How does a small protein hold on to a surface that is both oily and positively charged? That was the problem posed by this site on the very short patch repair endonuclease from Alphaproteobacteria. Aromatic rings lay among arginines and lysines, whose long side chains offer a partner both hydrocarbon to rest against and a charged tip that is costly to bury unpaired. All the structures and binding outcomes that follow were computed predictions, and none was measured.

The target had this sequence: MALVRGQDTKPEMIVRRLVHALGFRFRLHRKDLPGKPDIVLPRLRRAIEVRGCFWHKHSDPSCWRSRVPKSRQEFWIPKLEGNCARDQVNESRLRNLGWDLLVVWECETTPSRREELTNRLRAFLDISIPVN

The binder, an 85-residue minibinder, started as: GFEGMTLPAGGAQYDRELDALMAADRKLMRKLFRAFARERRGGTPEIKAEIDRLFRRILAINRKSPALIRRYLAHAAEVRREEAQ

Computed backbone of the complex, before any changes:
């Protein structure tokens, strides 16, 4: 038995729970897929990756979590740009294998954005979108 | 530049070289995080020097890889355009 202690707020767990609640069967990340996405739905050839806003340089101007530290910017700026470039490589590799990818940013998993996230997940995983 | 790289017909050489650079970056970042944790518990000149060395190594990787990544992405985009036609 594994109650998720102190991890109910983890963005990955939030997204996993939403996908499960929407009724979709998935596998946790497959090491053989580029980028090792967090959630894999093989029948749909769709994958979902949950990204930390700082480490993957979320470009949304309102995202405070993606701000570059003021110290050592000569290191952090090239490092974070390199992470973005590698994300693009992994996305390209995944697409070339015939997979679709949805990226969910950690700042999009907060309670106030939960309904919006659920709608995006539903649209990504289903061609028919229930209206509530 | 990254020397010895050839344009891959099937992409295998690009993939191996990109994978090696990505693995090196991840390994060095793990070492950097462990060094940060040690510094938080009580920094020494030795720990500070290790962090500086790790910064330089990680920066070198991230300066060297852009040409390889740009070539990979351009090739991948060309393949997709050809398949769409």
């Amino acid at each position: 038995m594994a109650l998720v202690r102190g991890q109910d707020t983890k963005p990955e767990m939030i997204v996993r729970r939403l996908v499960h609640a929407l009724g979709f069967r998935f596998r946790l990340h497959r090491k053989d897929l580029p980028g090792k996405p967090d959630i894999v739905l093989p029948r749909l050839r769709r994958a979902i990756e949950v990204r930390g806003c700082f480490w993957h340089k979320h470009s949304d101007p309102s995202c405070w979590r993606s701000r570059v530290p003021k110290s050592r910017q000569e290191f952090w700026i090239p490092k974070l740009e390199g992470n973005c470039a590698r994300d693009q490589v992994n996305e390209s590799r995944l697409r070339n294998l015939g997979w679709d990818l949805l990226v969910v940013w950690e700042c999009e998993t907060t309670p106030s954005r939960r309904e919006e996230l659920t709608n995006r997940l539903r649209a990504f995983l289903d061609i028919s979108i229930p209206v509530n | 530049g990254f020397e010895g790289m050839t344009l891959p017909a099937g992409g295998a050489q690009y993939d191996r070289e990109l994978d090696a650079l990505m693995a090196a970056d991840r390994k060095l970042m793990r070492k950097l995080f462990r060094a940060f944790a040690r510094e938080r518990r009580g920094g020494t000149p030795e720990i500070k020097a290790e962090i500086d060395r790790l910064f330089r190594r990680i920066l070198a990787i991230n300066r060297k890889s852009p040409a390889l990544i740009r070539r990979y992405l351009a090739h991948a985009a060309e393949v997709r355009r050809e398949e769409a036609q």

Two binder helices met the mostly helical site. The first placed M29, L32 and F33 against the patch around target W55 and F75, and set binder D15, D19 and D25 opposite positive charges. The second ran alongside, from target R72 to beyond R93. Each round mutated the best design so far, the incumbent, and the result was compared with it.

## Round 1: E82→R

With E82→R, the design scored about level with the start. This position on the binder's second helix had no stable contact with the target as either glutamate or arginine, which probably explains why reversing its charge mattered so little. The starting design remained the incumbent.

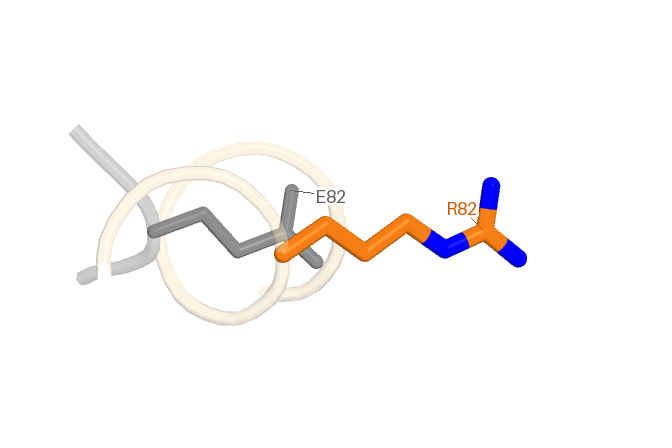
E82→R, with the old side chain in gray and the new in orange; target residues, blue in the close-ups, are too distant to appear here. Dashes in these pictures mark polar contacts in a single prediction; the text follows the consensus of the predictions, so the two can differ.

## Round 2: M22→E and R80→S

M22→E and R80→S together weakened the modelled interaction, and neither was kept. On the first helix, M22 had rested against target R86 and V89. Glutamate stayed against R86 and formed a salt bridge with it, but lost V89. On the second helix, serine gave up R80's hydrogen bond to target S92 and only grazed N96. Either loss could have been responsible, and the new salt bridge did not rescue the pair.

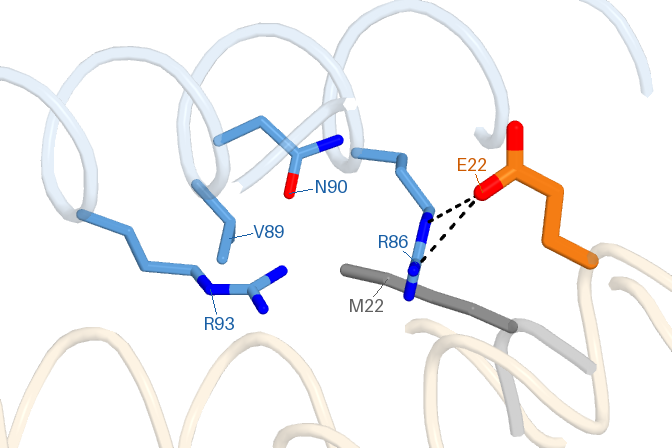
M22→E beside target R86, V89, N90 and R93.

## Round 3: F55→M and L73→S

The design carrying F55→M and L73→S, both on the second helix, scored far above the incumbent and replaced it. Methionine lay against target R72 and F75, just as phenylalanine had, while serine dropped leucine's contact with target Q88. Elsewhere, binder N62 gained a hydrogen bond to the backbone of target P78. A flexible side chain at 55 or a smaller one at 73 may have let the helix settle more comfortably, but the two effects could not be separated.

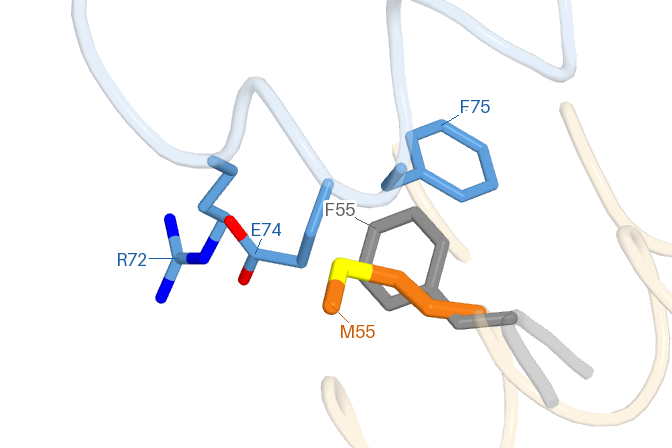
F55→M with target R72, E74 and F75.

## Round 4: D15→S and R80→I

Next came D15→S with R80→I, which scored below the new incumbent and was discarded. D15, on the first helix, had formed a salt bridge with target R93, whereas serine found no lasting partner. Position 80 merely traded a glancing contact with target N96 for one with L97. The lost charge pair seemed the likelier cause, though it was not tested alone.

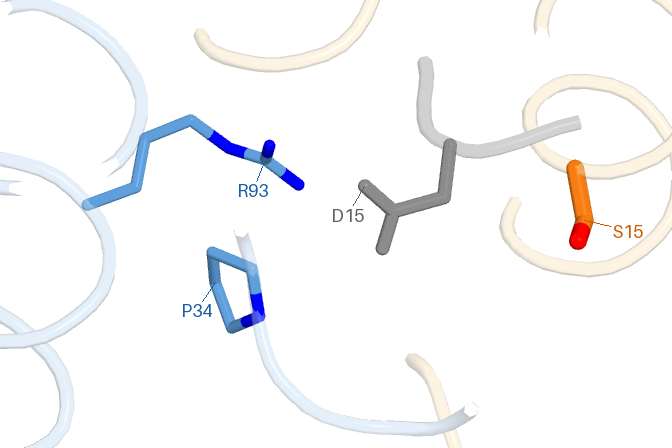
D15→S near target P34 and R93.

## Round 5: M55→N and E83→N

With M55→N and E83→N, the modelled interaction got weaker, so the incumbent stayed. Asparagine at 55 still met target F75 but no longer R72, and position 83 had no regular target contact before or after. This suggested that a short, polar side chain was a poor substitute for methionine, which can lie along both an aromatic ring and an arginine's stem.

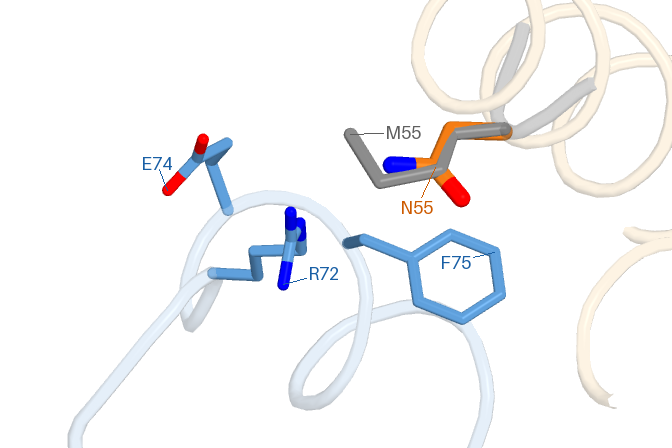
M55→N alongside target R72, E74 and F75.

## Round 6: M29→R

On its own, M29→R scored below the incumbent and was dropped. From the first helix, methionine had nestled against target W55, W76 and K79. Arginine retained only W55, and the binder shifted on the target. A positive charge was plausibly unwelcome in a largely nonpolar spot bordered by a lysine.

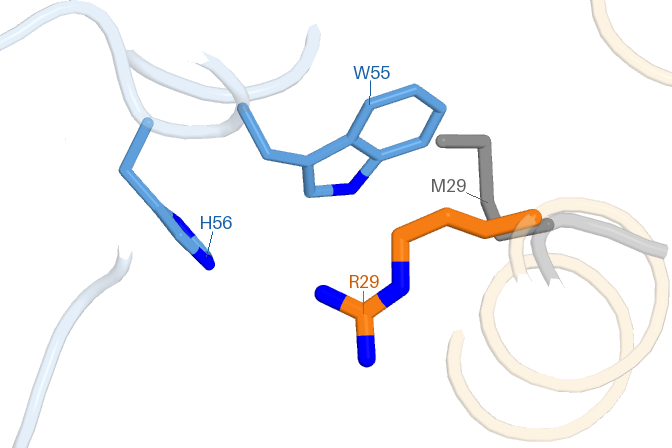
M29→R near target W55 and H56, with the old binder laid onto the new pose.

## Round 7: L18→Y and M29→W

L18→Y and M29→W made the modelled interaction far weaker, and both were rejected. Yet these first-helix mutations added contacts. Tyrosine kept leucine's contact with target R86 and hydrogen-bonded to N90, while tryptophan kept methionine's partners and also reached target F75. Nearby, however, binder F33 lost touch with target W76. Crowding by the larger rings was one possible explanation, but the contacts did not account for so large a fall.

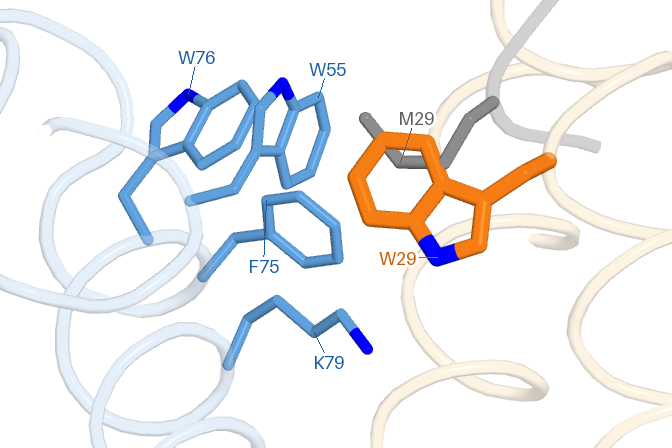
M29→W among target W55, F75, W76 and K79.

## Round 8: L32→E

The L32→E variant scored below the incumbent, so leucine stayed. It had pressed against target F75 from the first helix, and glutamate hardly reached that ring. Its binder neighbour F33 also lost contact with target W55. As at position 29, a charge appeared ill suited to the aromatic patch.

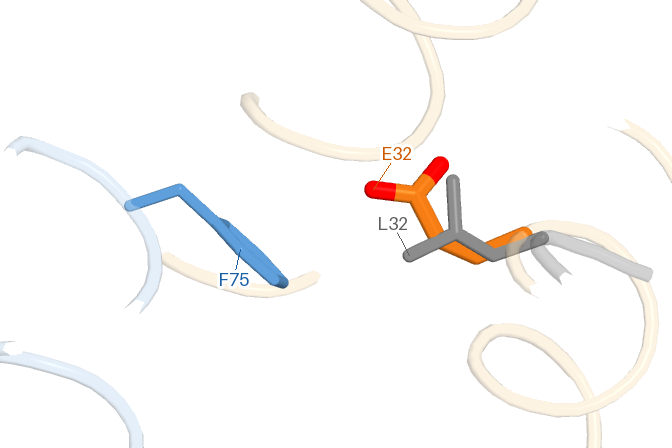
L32→E opposite target F75.

## Round 9: Y14→A

Trimming a first-helix side chain with Y14→A weakened the modelled interaction. In the incumbent, tyrosine lay against target R93, and alanine kept no persistent contact. An aromatic ring offers arginine a broad surface to rest on, and removing it was the likely cost. Tyrosine was retained.

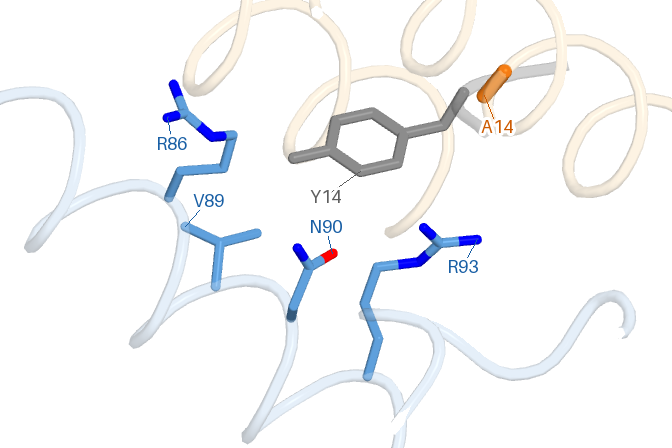
Y14→A with target R86, V89, N90 and R93.

## Round 10: N62→L

N62→L scored far below the incumbent and was set aside. Asparagine had linked the second helix to the backbone of target P78 through a hydrogen bond. Leucine is similar in size, but its side chain cannot form that bond. It made no stable contact, and the binder adopted a different pose, suggesting that N62 had helped fix the helix in place on the target.

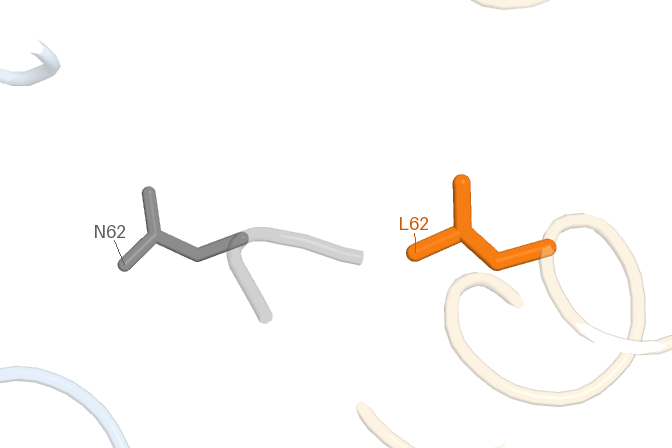
N62→L, with the old binder laid onto the new pose and no target residue near enough to draw.

## Round 11: L18→M

With L18→M, the modelled interaction got stronger, and this design became the incumbent. Both side chains leaned on target R86, so the local contacts did not explain the gain. Farther away, binder F2 picked up target P42 and W99, and binder M5 met target L97, while binder L59 lost target K79. Methionine's unbranched chain may have allowed a small adjustment in fit.

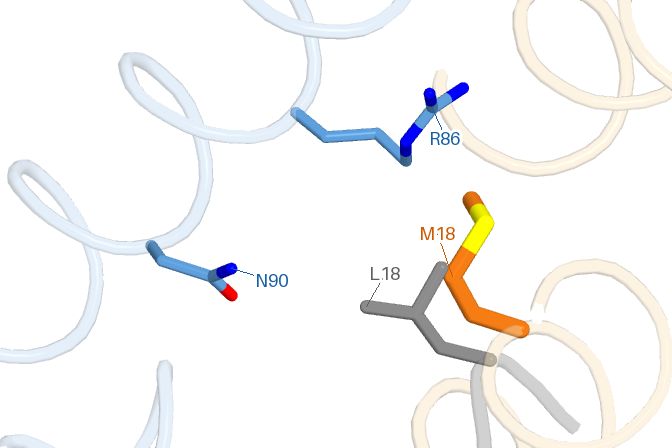
L18→M beside target R86 and N90.

## Round 12: D19→V

D19→V scored below that incumbent and was not carried forward. D19, on the first helix, had paired with target R93 at the start, but by now its salt bridge was to K36, in a target loop. Valine only brushed the lysine and offered it no counter-charge, the most direct reading of the decline.

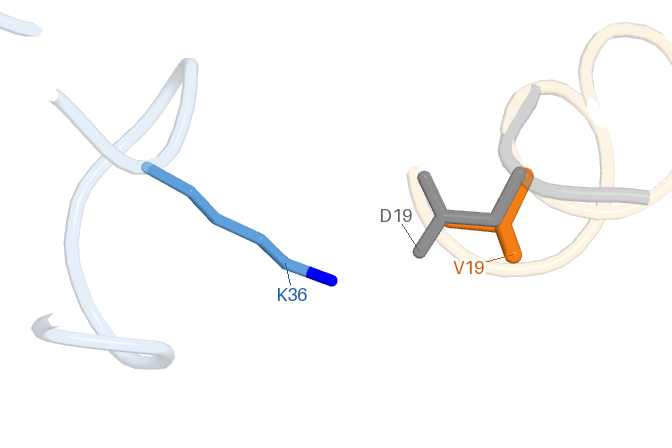
D19→V near target K36.

## Round 13: P66→M

P66→M scored above the incumbent and took its place. Proline, in the second helix, had made no consistent target contact. Methionine reached target A85, and binder I69 gained a contact with target R86. The benefit could have come from this packing or from removing proline, which constrains the backbone and lacks the amide hydrogen used in helical hydrogen bonds.

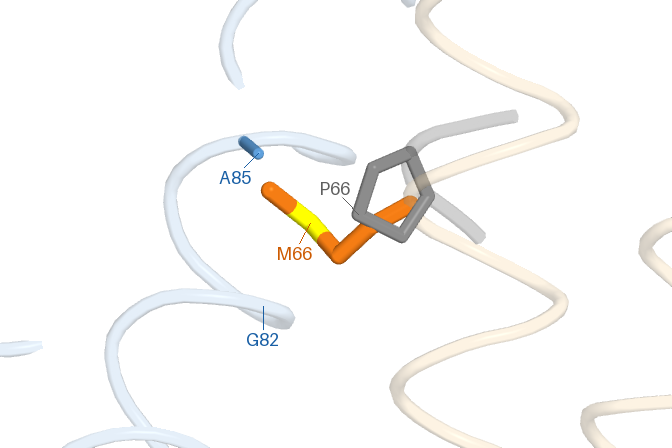
P66→M with target G82 and A85.

## Round 14: M18→W and M55→Q

Combining M18→W with M55→Q left the modelled interaction far weaker, and both methionines stayed. Tryptophan still lay against target R86, while glutamine held target F75 but lost R72, as asparagine had. A large ring at 18 and a polar amide at 55 had each now appeared twice in lower-scoring designs. Each always came with a second mutation, so the blame could not be apportioned.

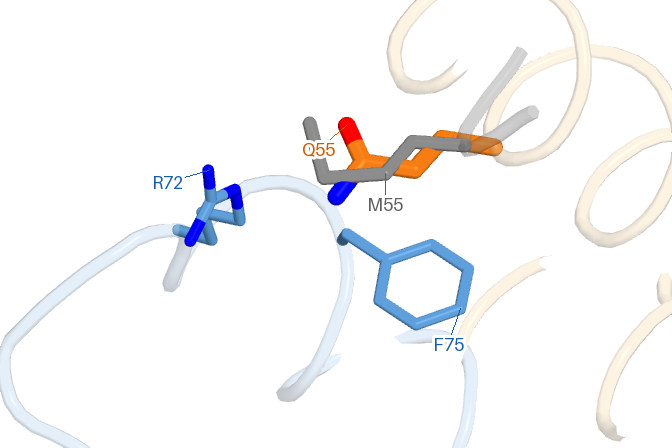
M55→Q beside target R72 and F75.

## Round 15: G42→A and E82→R

G42→A with E82→R left the modelled interaction essentially unchanged, and the incumbent stood. Neither position 42, in the loop between the binder's helices, nor position 82 steadily engaged the target before or after. The result agreed with the earlier test of E82→R alone.

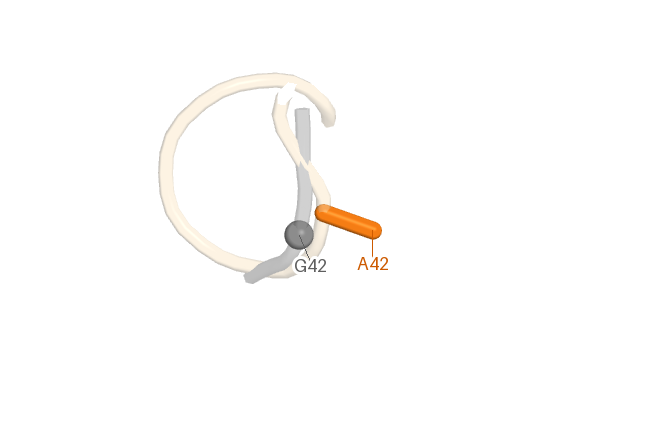
G42→A, with no target residue close enough to be shown.

## Round 16: F36→L

The F36→L design scored about the same as the incumbent and did not displace it. Phenylalanine on the first helix had rested on target R72 and W76, whereas leucine only skimmed R72. Binder I51 gained a contact with that arginine, perhaps making up the difference.

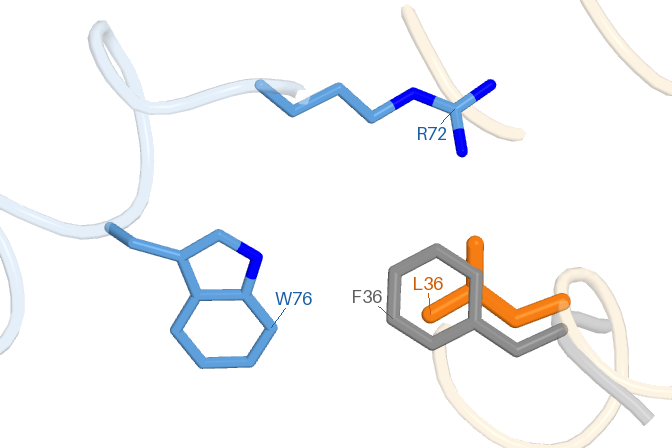
F36→L next to target R72 and W76.

## Round 17: M66→Q and Y72→F

M66→Q and Y72→F, both on the second helix, scored roughly level with the incumbent and were not adopted. Glutamine replaced methionine's packing on target A85 with faint contacts to G82 and A85. Phenylalanine stayed against target V89 and R93 but lacked tyrosine's hydrogen bond to R93, and binder S65 lost its bond to target R86. Unless the mutations offset each other, those bonds mattered little, and the earlier gain at 66 may have owed more to losing proline than to adding methionine.

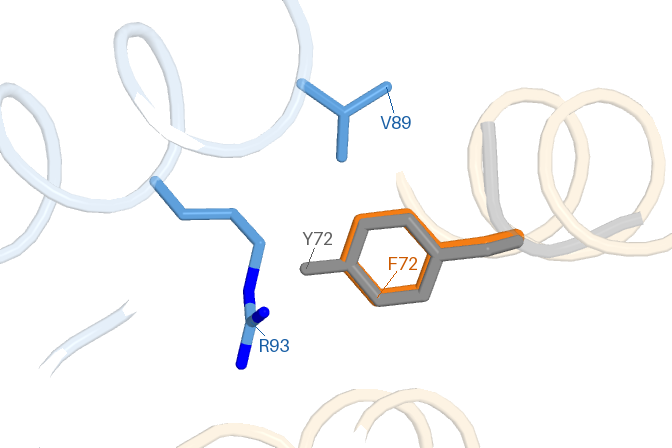
Y72→F with target V89 and R93.

## What the target wanted

The best design overall was the incumbent from round 13. It carried L18→M, F55→M, P66→M and L73→S, scored far above the start, and had a confidently predicted interface.

Its sequence was: GFEGMTLPAGGAQYDREMDALMAADRKLMRKLFRAFARERRGGTPEIKAEIDRLMRRILAINRKSMALIRRYSAHAAEVRREEAQ

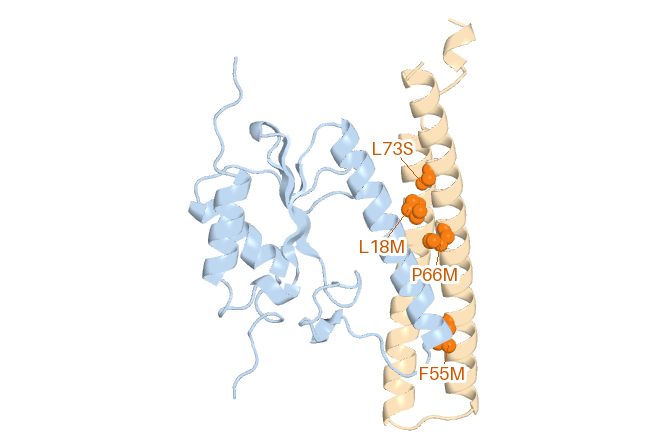
The whole final complex, with the target in pale blue, the binder in pale orange and the side chains that differ from the start as orange spheres.

Over the aromatic patch of target W55, F75 and W76, the predictions favored medium-sized nonpolar side chains: methionine at binder position 29, leucine at 32 and, on the evidence of paired mutations, methionine at 55. Along target R86, V89 and R93, they favored broad or flexible packing surfaces from binder Y14, M18 and probably M22.

The favored polar residues had specific partners. Binder D19 met target K36, binder N62 bonded to the backbone of target P78, and binder D15, less cleanly tested, paired with target R93. At binder position 66, methionine was preferred to proline, and glutamine appeared acceptable. Binder positions 36, 42, 72 and 82 tolerated the substitutions tried.

The predictions argued against arginine at 29, glutamate at 32, and removing the ring at 14, the acid at 19 or the amide at 62. With less certainty, they also disfavored bulky rings at 18 and 29 and polar amides at 55. Although the site was positively charged, the favored pattern kept acids where they could reach charged tips and covered the rest of the interface mainly with nonpolar side chains.